Student: The target is a DUF3240 domain-containing protein from Pseudomonadota. What site are we looking at?

Tutor: Mostly a set of beta strands, with adjoining loops and a few helical residues.

Student: Here is the target sequence: MPDVLLTLIMPDDIAQHVEDLLLSRPDLVPGFTVSAAEGHGSVVPLVEDTELVAGHAPRTVIRTVGPETAKREVLALIKREMPNANVFYWLIPIIEAKHI

And the starting design, a 93-residue minibinder: DIIEIIAKRFGMSEEELENLVDEFAERNGASSDADVVIAKFESEEAKKEYIASLKEFGFGVAEDPNGITFLVEDNELLLIKDGYLFILEAARH

Predicted complex (target, then binder):
Amino acid sequence: MPDVLLTLIMPDDIAQHVEDLLLSRPDLVPGFTVSAAEGHGSVVPLVEDTELVAGHAPRTVIRTVGPETAKREVLALIKREMPNANVFYWLIPIIEAKHI
Amino acid sequence: DIIEIIAKRFGMSEEELENLVDEFAERNGASSDADVVIAKFESEEAKKEYIASLKEFGFGVAEDPNGITFLVEDNELLLIKDGYLFILEAARH
């Protein structure tokens, strides 16, 4: 099975708990990145006339790449440990991931 | 090399893409590590749902005249076109 990109989006106030769960299973998630949806961002239009407005919702985004089975097990862990948490997710097959 | 591949796939000049990457690098520090992810949505519907979710969660999403959907945040640059997703992320450790 190909590797997938797991994207998790959640309210800021539960982000630390989710991060702790991921850190408890380095076998499933050897690494992940954390982004703030309303951090200090700027608008960068590619050509013109359409203005990109920085997000205002206080959301945390976590991304991790790896085997689909490991990422689905992580999702099951989050669901089990935090059944009422407002966490949304997406799994997208990846073509390539690398450090640059 | 990676800039050329992405620019070709997204139908933009290498200069335009390099300017975006340079602004991202400056915003995150010139010596910051960065990761690149290239992914493909399984369907046009999956792509539309992803973009709609980003807007629902308050991310600023724009589309240029060439049909590229993009988002720029403090530590991420996202480009979406023709079912492909390009992400440039500053590593956090």

Tutor: That design is our first reference, the best so far, and it has no reliable placement on the target. Every structure and binding effect we discuss is a computed estimate, presumably sensible but never measured.

Student: Does editing the binder with p.Asp35Asn + p.Ile38Leu + p.Glu42Arg undermine the reference?

Tutor: No, it is predicted to improve on it, and a definite pose emerges. Binder Asn35 hydrogen-bonds to target His99. Binder Leu38 pairs its backbone with target Ile95 and Glu96 and rests against Ile95, while binder Arg42 forms a salt bridge with target Glu68 and touches Pro93. No single edit can take the credit, and all three enter the new reference.

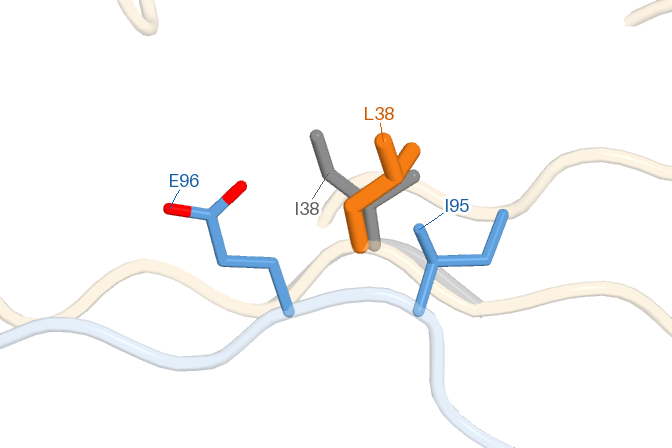
The p.Ile38Leu edit beside target Ile95 and Glu96, with the old side chain gray, the new one orange and target residues blue. Each close-up shows one of several predicted models, with close polar atoms joined by dashes; the text follows the consensus of the predictions, so the two can differ.

Student: How does p.Glu23Val + p.Tyr50Arg + p.Ser53Val fare against that reference?

Tutor: Far worse in the prediction, with no dependable pose. In the reference, binder Tyr50 and Ser53 lie against target Trp90, Tyr50 also meets target Ile92, and binder Glu23 grazes target Leu46. A charged arginine may suit the nonpolar patch poorly, but the edits cannot be separated here.

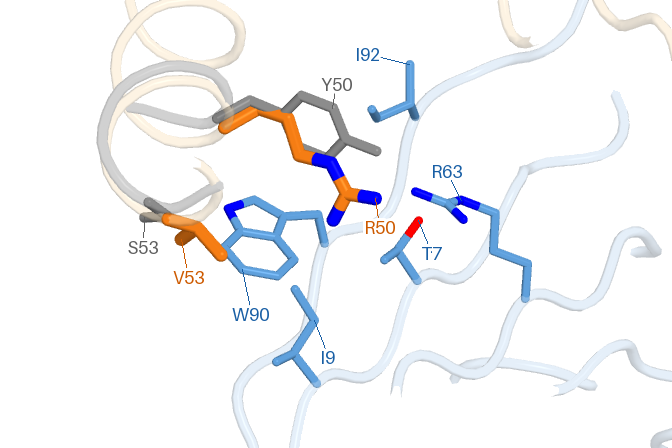
The p.Tyr50Arg + p.Ser53Val edits laid onto the reference pose, near target Thr7, Arg63, Trp90 and Ile92.

Student: Is p.Glu76Leu tolerated without loss of affinity?

Tutor: No, predicted affinity falls sharply. Binder Glu76, on a strand, hydrogen-bonds to target Ser35 and forms a salt bridge with target Arg63. Leucine can do neither, which probably explains why the pose becomes uncertain.

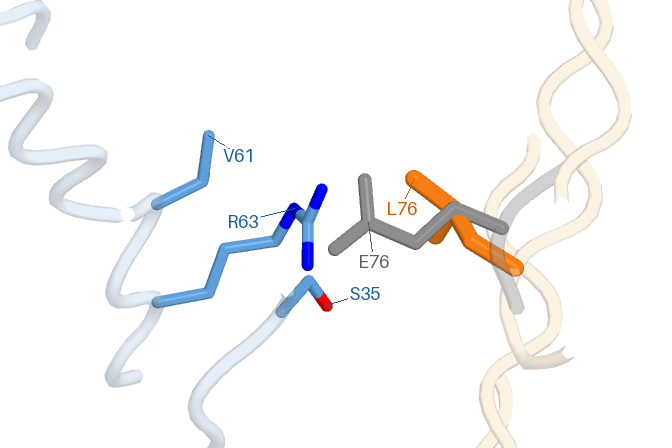
The p.Glu76Leu edit with target Ser35, Val61 and Arg63.

Student: What is the net effect of p.Asn75Glu?

Tutor: A net loss in computed binding. Binder Asn75 hydrogen-bonds to target Ser35 from a loop. The longer, charged glutamate may fit that spot badly, though this design cannot be placed reliably enough to tell.

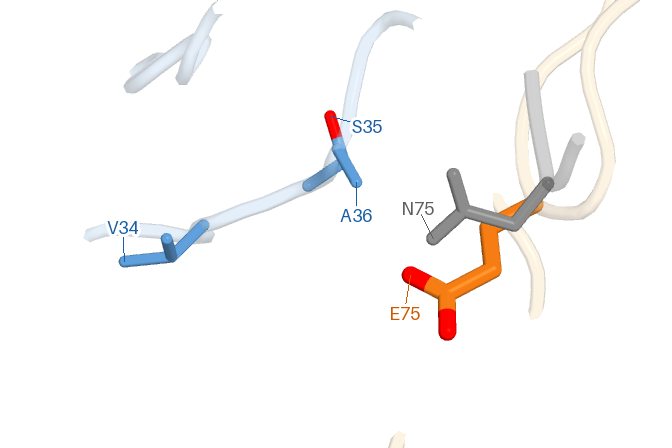
The p.Asn75Glu edit near target Val34, Ser35 and Ala36.

Student: Does p.Asn35Arg leave the target bound more firmly?

Tutor: No, about as firmly, as modelled. Binder residue 35 gives up its hydrogen bond to target His99 and only brushes Thr33, Lys98 and His99. Gains elsewhere, including a salt bridge from binder Glu73 to target Arg63, may compensate. The reference keeps asparagine.

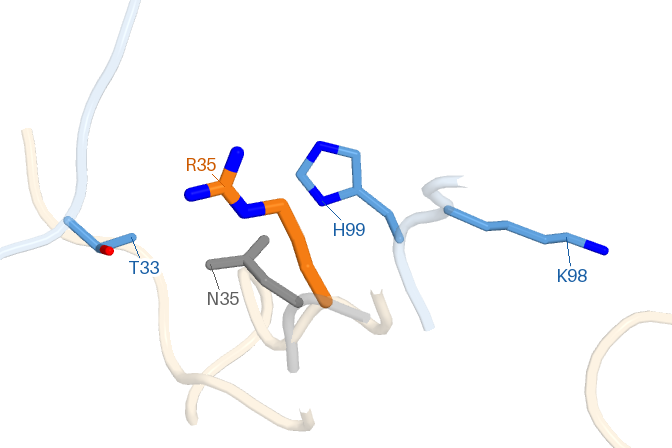
The p.Asn35Arg edit with target Thr33, Lys98 and His99.

Student: In which direction, if any, does p.Ile5Lys move binding?

Tutor: Upward: predicted binding improves. Ile5, in the binder's first helix, has no lasting target contact, whereas lysine reaches target Glu96 and forms a salt bridge, the likely source of the gain. Binder Phe57 also settles against target Trp90, and binder Phe59 against target Val61. This design becomes the reference.

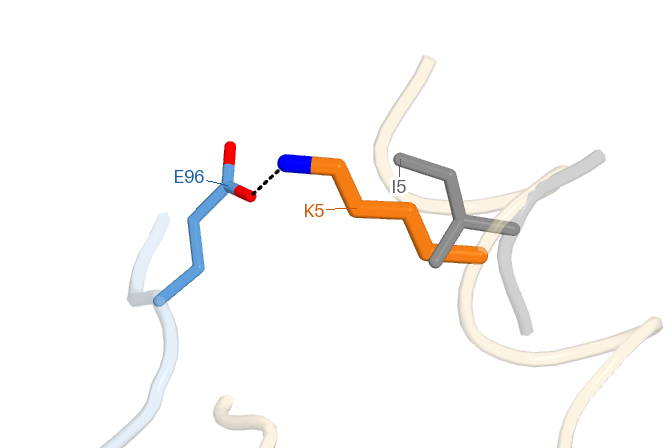
The p.Ile5Lys edit beside target Glu96.

Student: Does p.Ala90Val undermine what the reference does well?

Tutor: No, the prediction says it builds on it. Neither side chain at this position in the binder's last strand steadily touches the target, so direct contacts do not explain the gain. Elsewhere, binder Lys55 and Val72 now meet target Val53 and Ser42 respectively, and binder Asp74 hydrogen-bonds to the backbone of target Ala36. The edit is carried forward.

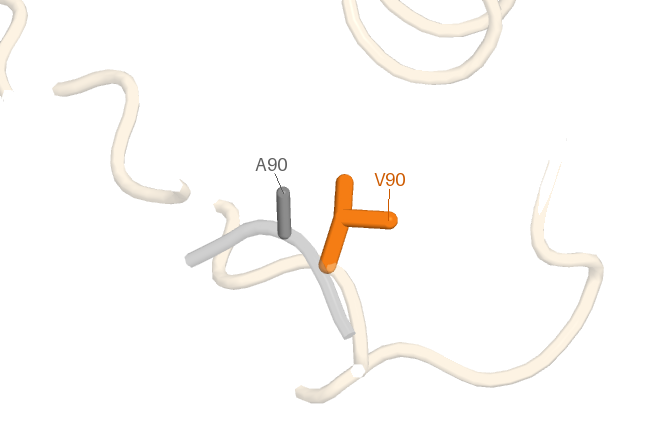
The p.Ala90Val edit, with no target residue close enough to draw.

Student: How does p.Tyr50Phe fare?

Tutor: It is predicted to fare far worse. The ring, in the binder's third helix, still lies against target Trp90 and Ile92, but without the hydroxyl it loses hydrogen bonds to target Thr7 and Arg63. Other contacts rearrange too. Aromatic packing alone appears insufficient here.

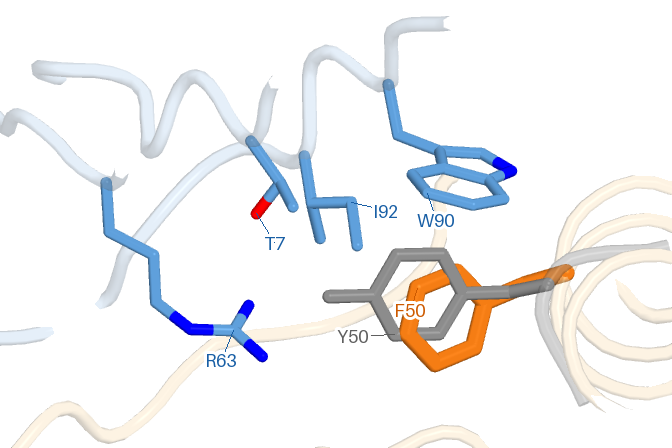
The p.Tyr50Phe edit among target Thr7, Arg63, Trp90 and Ile92.

Student: Is p.Phe57Ile tolerated without losing affinity?

Tutor: No, modelled affinity drops. Binder Phe57, on the same helix, nestles among target Ile9, Arg59, Phe88 and Trp90. Isoleucine keeps the first two and adds target Ala37, but misses the aromatic partners, presumably because it lacks the ring's reach and flat face.

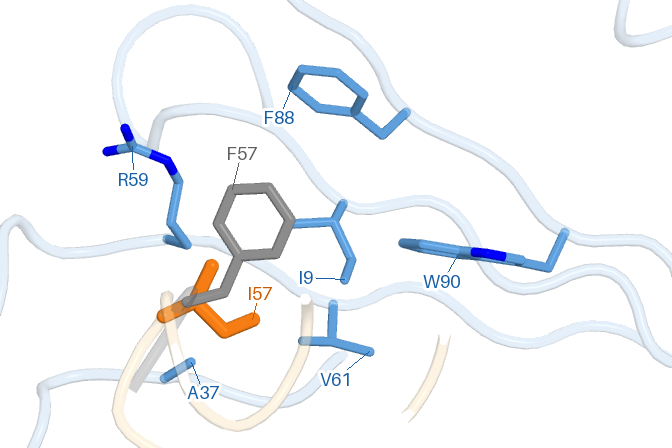
The p.Phe57Ile edit with target Ile9, Ala37, Arg59, Phe88 and Trp90.

Student: What is the net effect on binding of p.Tyr50Gly?

Tutor: A large predicted loss. Glycine gives up the hydrogen bonds to target Thr7 and Arg63 along with the ring's packing, and merely skims target Phe88 and Trp90. The pose shifts, suggesting that tyrosine helps position the binder.

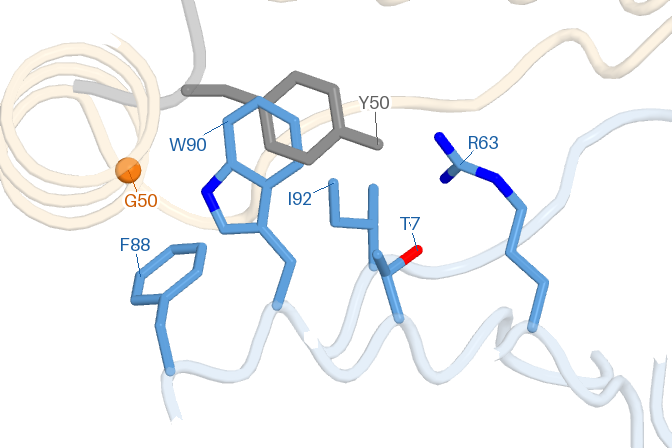
The p.Tyr50Gly edit near target Thr7, Arg63, Phe88, Trp90 and Ile92.

Student: Is the target held more firmly with p.Lys55Ala?

Tutor: No, less firmly, by the prediction. Binder Lys55 leans on target Val53, probably through the nonpolar stretch of its long side chain. Alanine seems too short to maintain that contact.

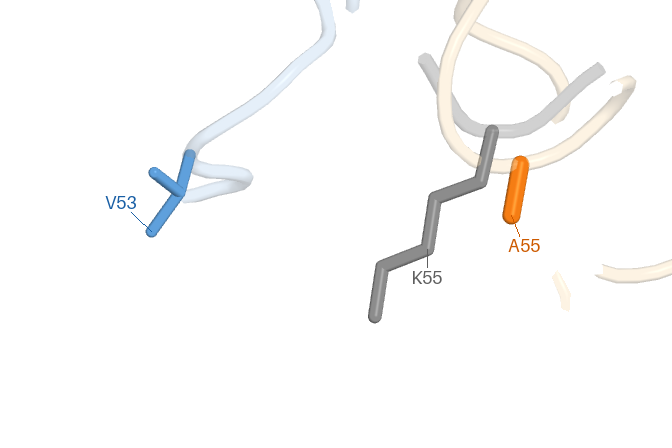
The p.Lys55Ala edit beside target Val53.

Student: Which way does binding go with p.Asn75Gly?

Tutor: Steeply downward, as computed. The binder loop loses its hydrogen bond to target Ser35, and other contacts go too, including binder Tyr50's bond to target Thr7. Glycine may loosen the loop. Together with the glutamate result, this suggests that asparagine's particular size and polarity suit the position.

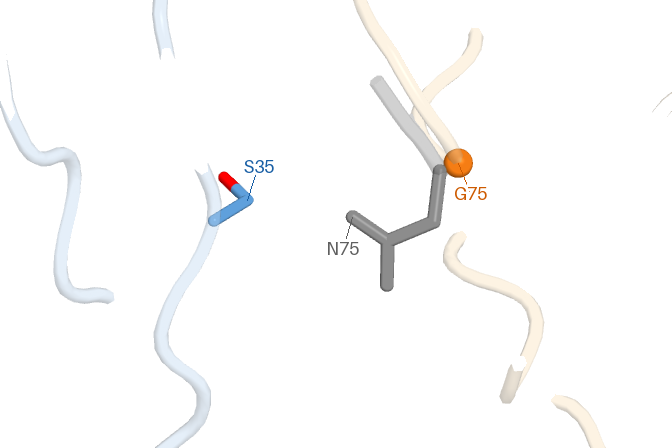
The p.Asn75Gly edit next to target Ser35.

Student: Does p.Glu73Asp undermine the reference's strengths?

Tutor: Yes, it is expected to weaken binding. Binder Glu73 touches target Ala37 and hydrogen-bonds to the backbone of the target loop at Glu38, Gly39 and Gly41. Aspartate only rests against target Ala36. The charge is unchanged, so the shorter reach is the likely problem.

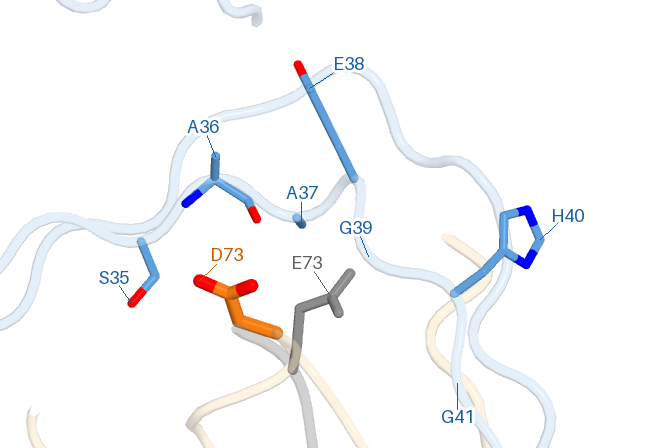
The p.Glu73Asp edit along target residues Ser35 to Gly41.

Student: How does p.Glu56Ala + p.Phe57Ile + p.Ala91Pro compare with the reference?

Tutor: It fares worse in the model. Binder Ile57 again misses target Phe88 and Trp90. Binder residues 56 and 91 start without steady contacts, and only Ala56 gains a faint one, with target His56. Binder Glu89 also loses its hydrogen bond to target Thr33. The result resembles p.Phe57Ile alone, with no evident rescue by the other edits.

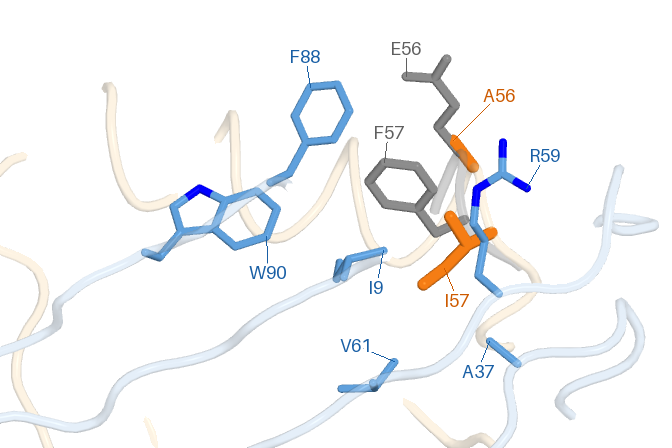
The p.Glu56Ala + p.Phe57Ile edits with target Ile9, Arg59, Phe88 and Trp90.

Student: Can p.Phe57Gly be tolerated at no cost in affinity?

Tutor: No, the predicted cost is large. Glycine makes only glancing contact with target Ala37, Ala57 and Arg59, and binder Glu73 and Asp74 lose hydrogen bonds to the backbone of target Gly39 and Ala36. The order of phenylalanine, then isoleucine, then glycine suggests that filling this space matters.

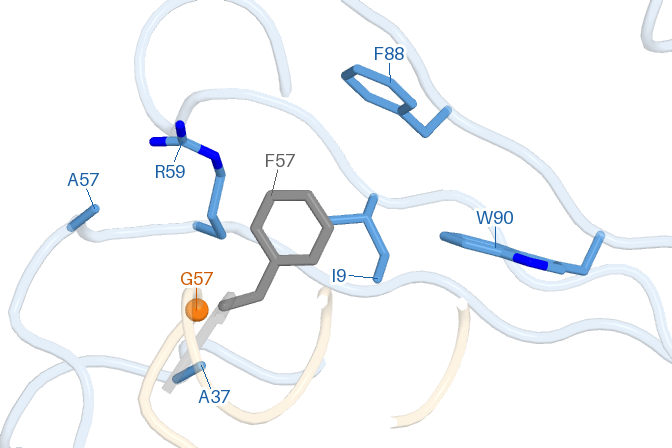
The p.Phe57Gly edit among target Ile9, Ala37, Ala57, Arg59, Phe88 and Trp90.

Student: What net effect does p.Ala34Val + p.Ala46Gln + p.Ala91Pro have?

Tutor: A net loss in modelled binding. Binder residue 34 keeps its backbone pairing with target Ile100 but stops packing against it. Binder Gln46 gains a hydrogen bond to the backbone of target Leu91, while binder residue 91 still has no steady contact. Binder Phe57 also loses target Trp90. Which edit is responsible remains unclear.

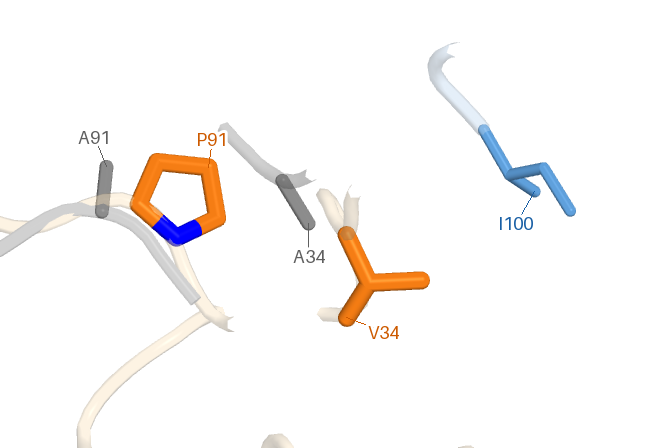
The p.Ala34Val + p.Ala91Pro edits, with target Ile100.

Student: I wonder whether p.Leu38Ile + p.Phe70His + p.Ile87Thr holds the target more firmly.

Tutor: No, much less firmly according to the prediction, and the pose moves. Binder Ile38 retains backbone pairing with target Ile95 and Glu96. Binder His70 loses phenylalanine's contact with target Val43, and binder Thr87 trades packing against target Arg63 for a hydrogen bond. Lost nonpolar contact may contribute, but no edit is isolated.

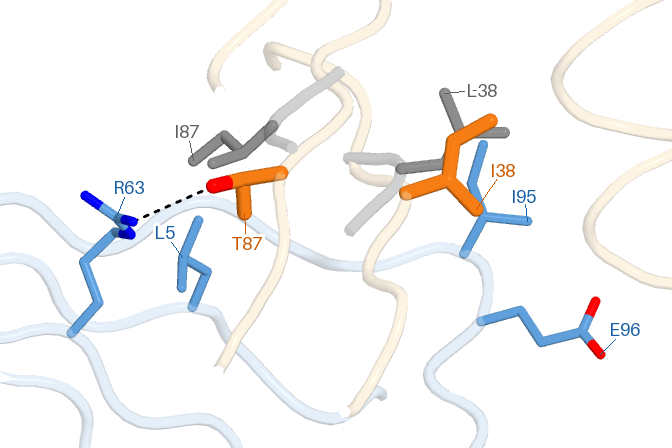
The p.Leu38Ile + p.Ile87Thr edits near target Leu5, Arg63, Ile95 and Glu96.

Student: For p.Val36Ser, what is the direction of any change?

Tutor: Downward: computed binding deteriorates greatly. Binder Val36 pairs its backbone with target Lys98 and packs against Lys98 and Ile100. Serine keeps the pairing and the Ile100 contact, even adding a hydrogen bond to the Lys98 backbone, but loses the packing on Lys98. Binder Tyr50 and Glu73 shed contacts too. Valine's nonpolar bulk and preference for strands probably help hold this edge in place.

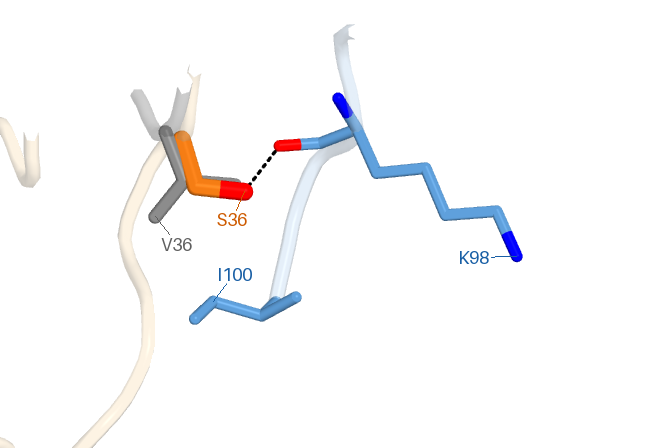
The p.Val36Ser edit beside target Lys98 and Ile100.

Student: Which design is best overall?

Tutor: The one carrying p.Ile5Lys + p.Asp35Asn + p.Ile38Leu + p.Glu42Arg + p.Ala90Val. It is predicted to bind far better than the start, with a confidently modelled interface.

Its sequence is: DIIEKIAKRFGMSEEELENLVDEFAERNGASSDANVVLAKFRSEEAKKEYIASLKEFGFGVAEDPNGITFLVEDNELLLIKDGYLFILEVARH

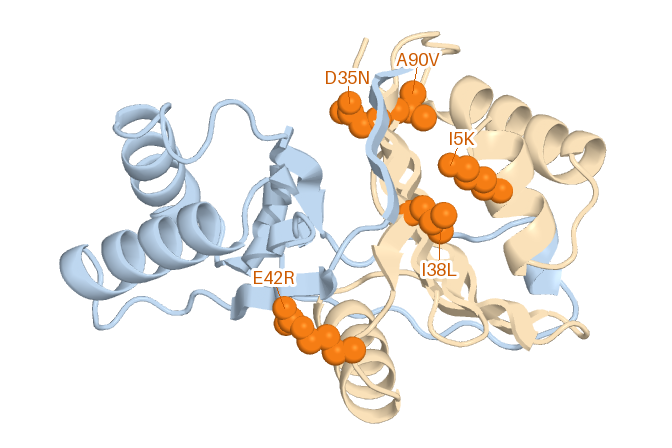
The whole final complex, with the target pale blue, the binder pale orange and side chains that differ from the start as orange spheres.

Student: So what does this target want from a binder?

Tutor: The predictions favor a binder strand, residues 34 to 40, paired with the target's backbone between Pro93 and Ile100, with nonpolar valine at binder position 36. Binder position 35 accepts asparagine or arginine. A positive side chain at binder position 5 suits target Glu96. Binder Leu38 and Arg42 belong to a favorable combination, though their separate contributions are unknown, and binder Val90 seems to help indirectly.

Across the target's strands, they favor binder Tyr50 for both its ring and hydroxyl, and a large aromatic at binder position 57. A long side chain at binder position 55 reaches target Val53. The polar anchors are binder Glu73 on the target's loop backbone, binder Asn75 on target Ser35, and binder Glu76 on target Ser35 and Arg63.

They argue against trimming these side chains or removing their hydrogen-bonding groups. Even conservative edits, such as tyrosine to phenylalanine or glutamate to aspartate, cost predicted binding when they remove the group or the reach that a contact needs.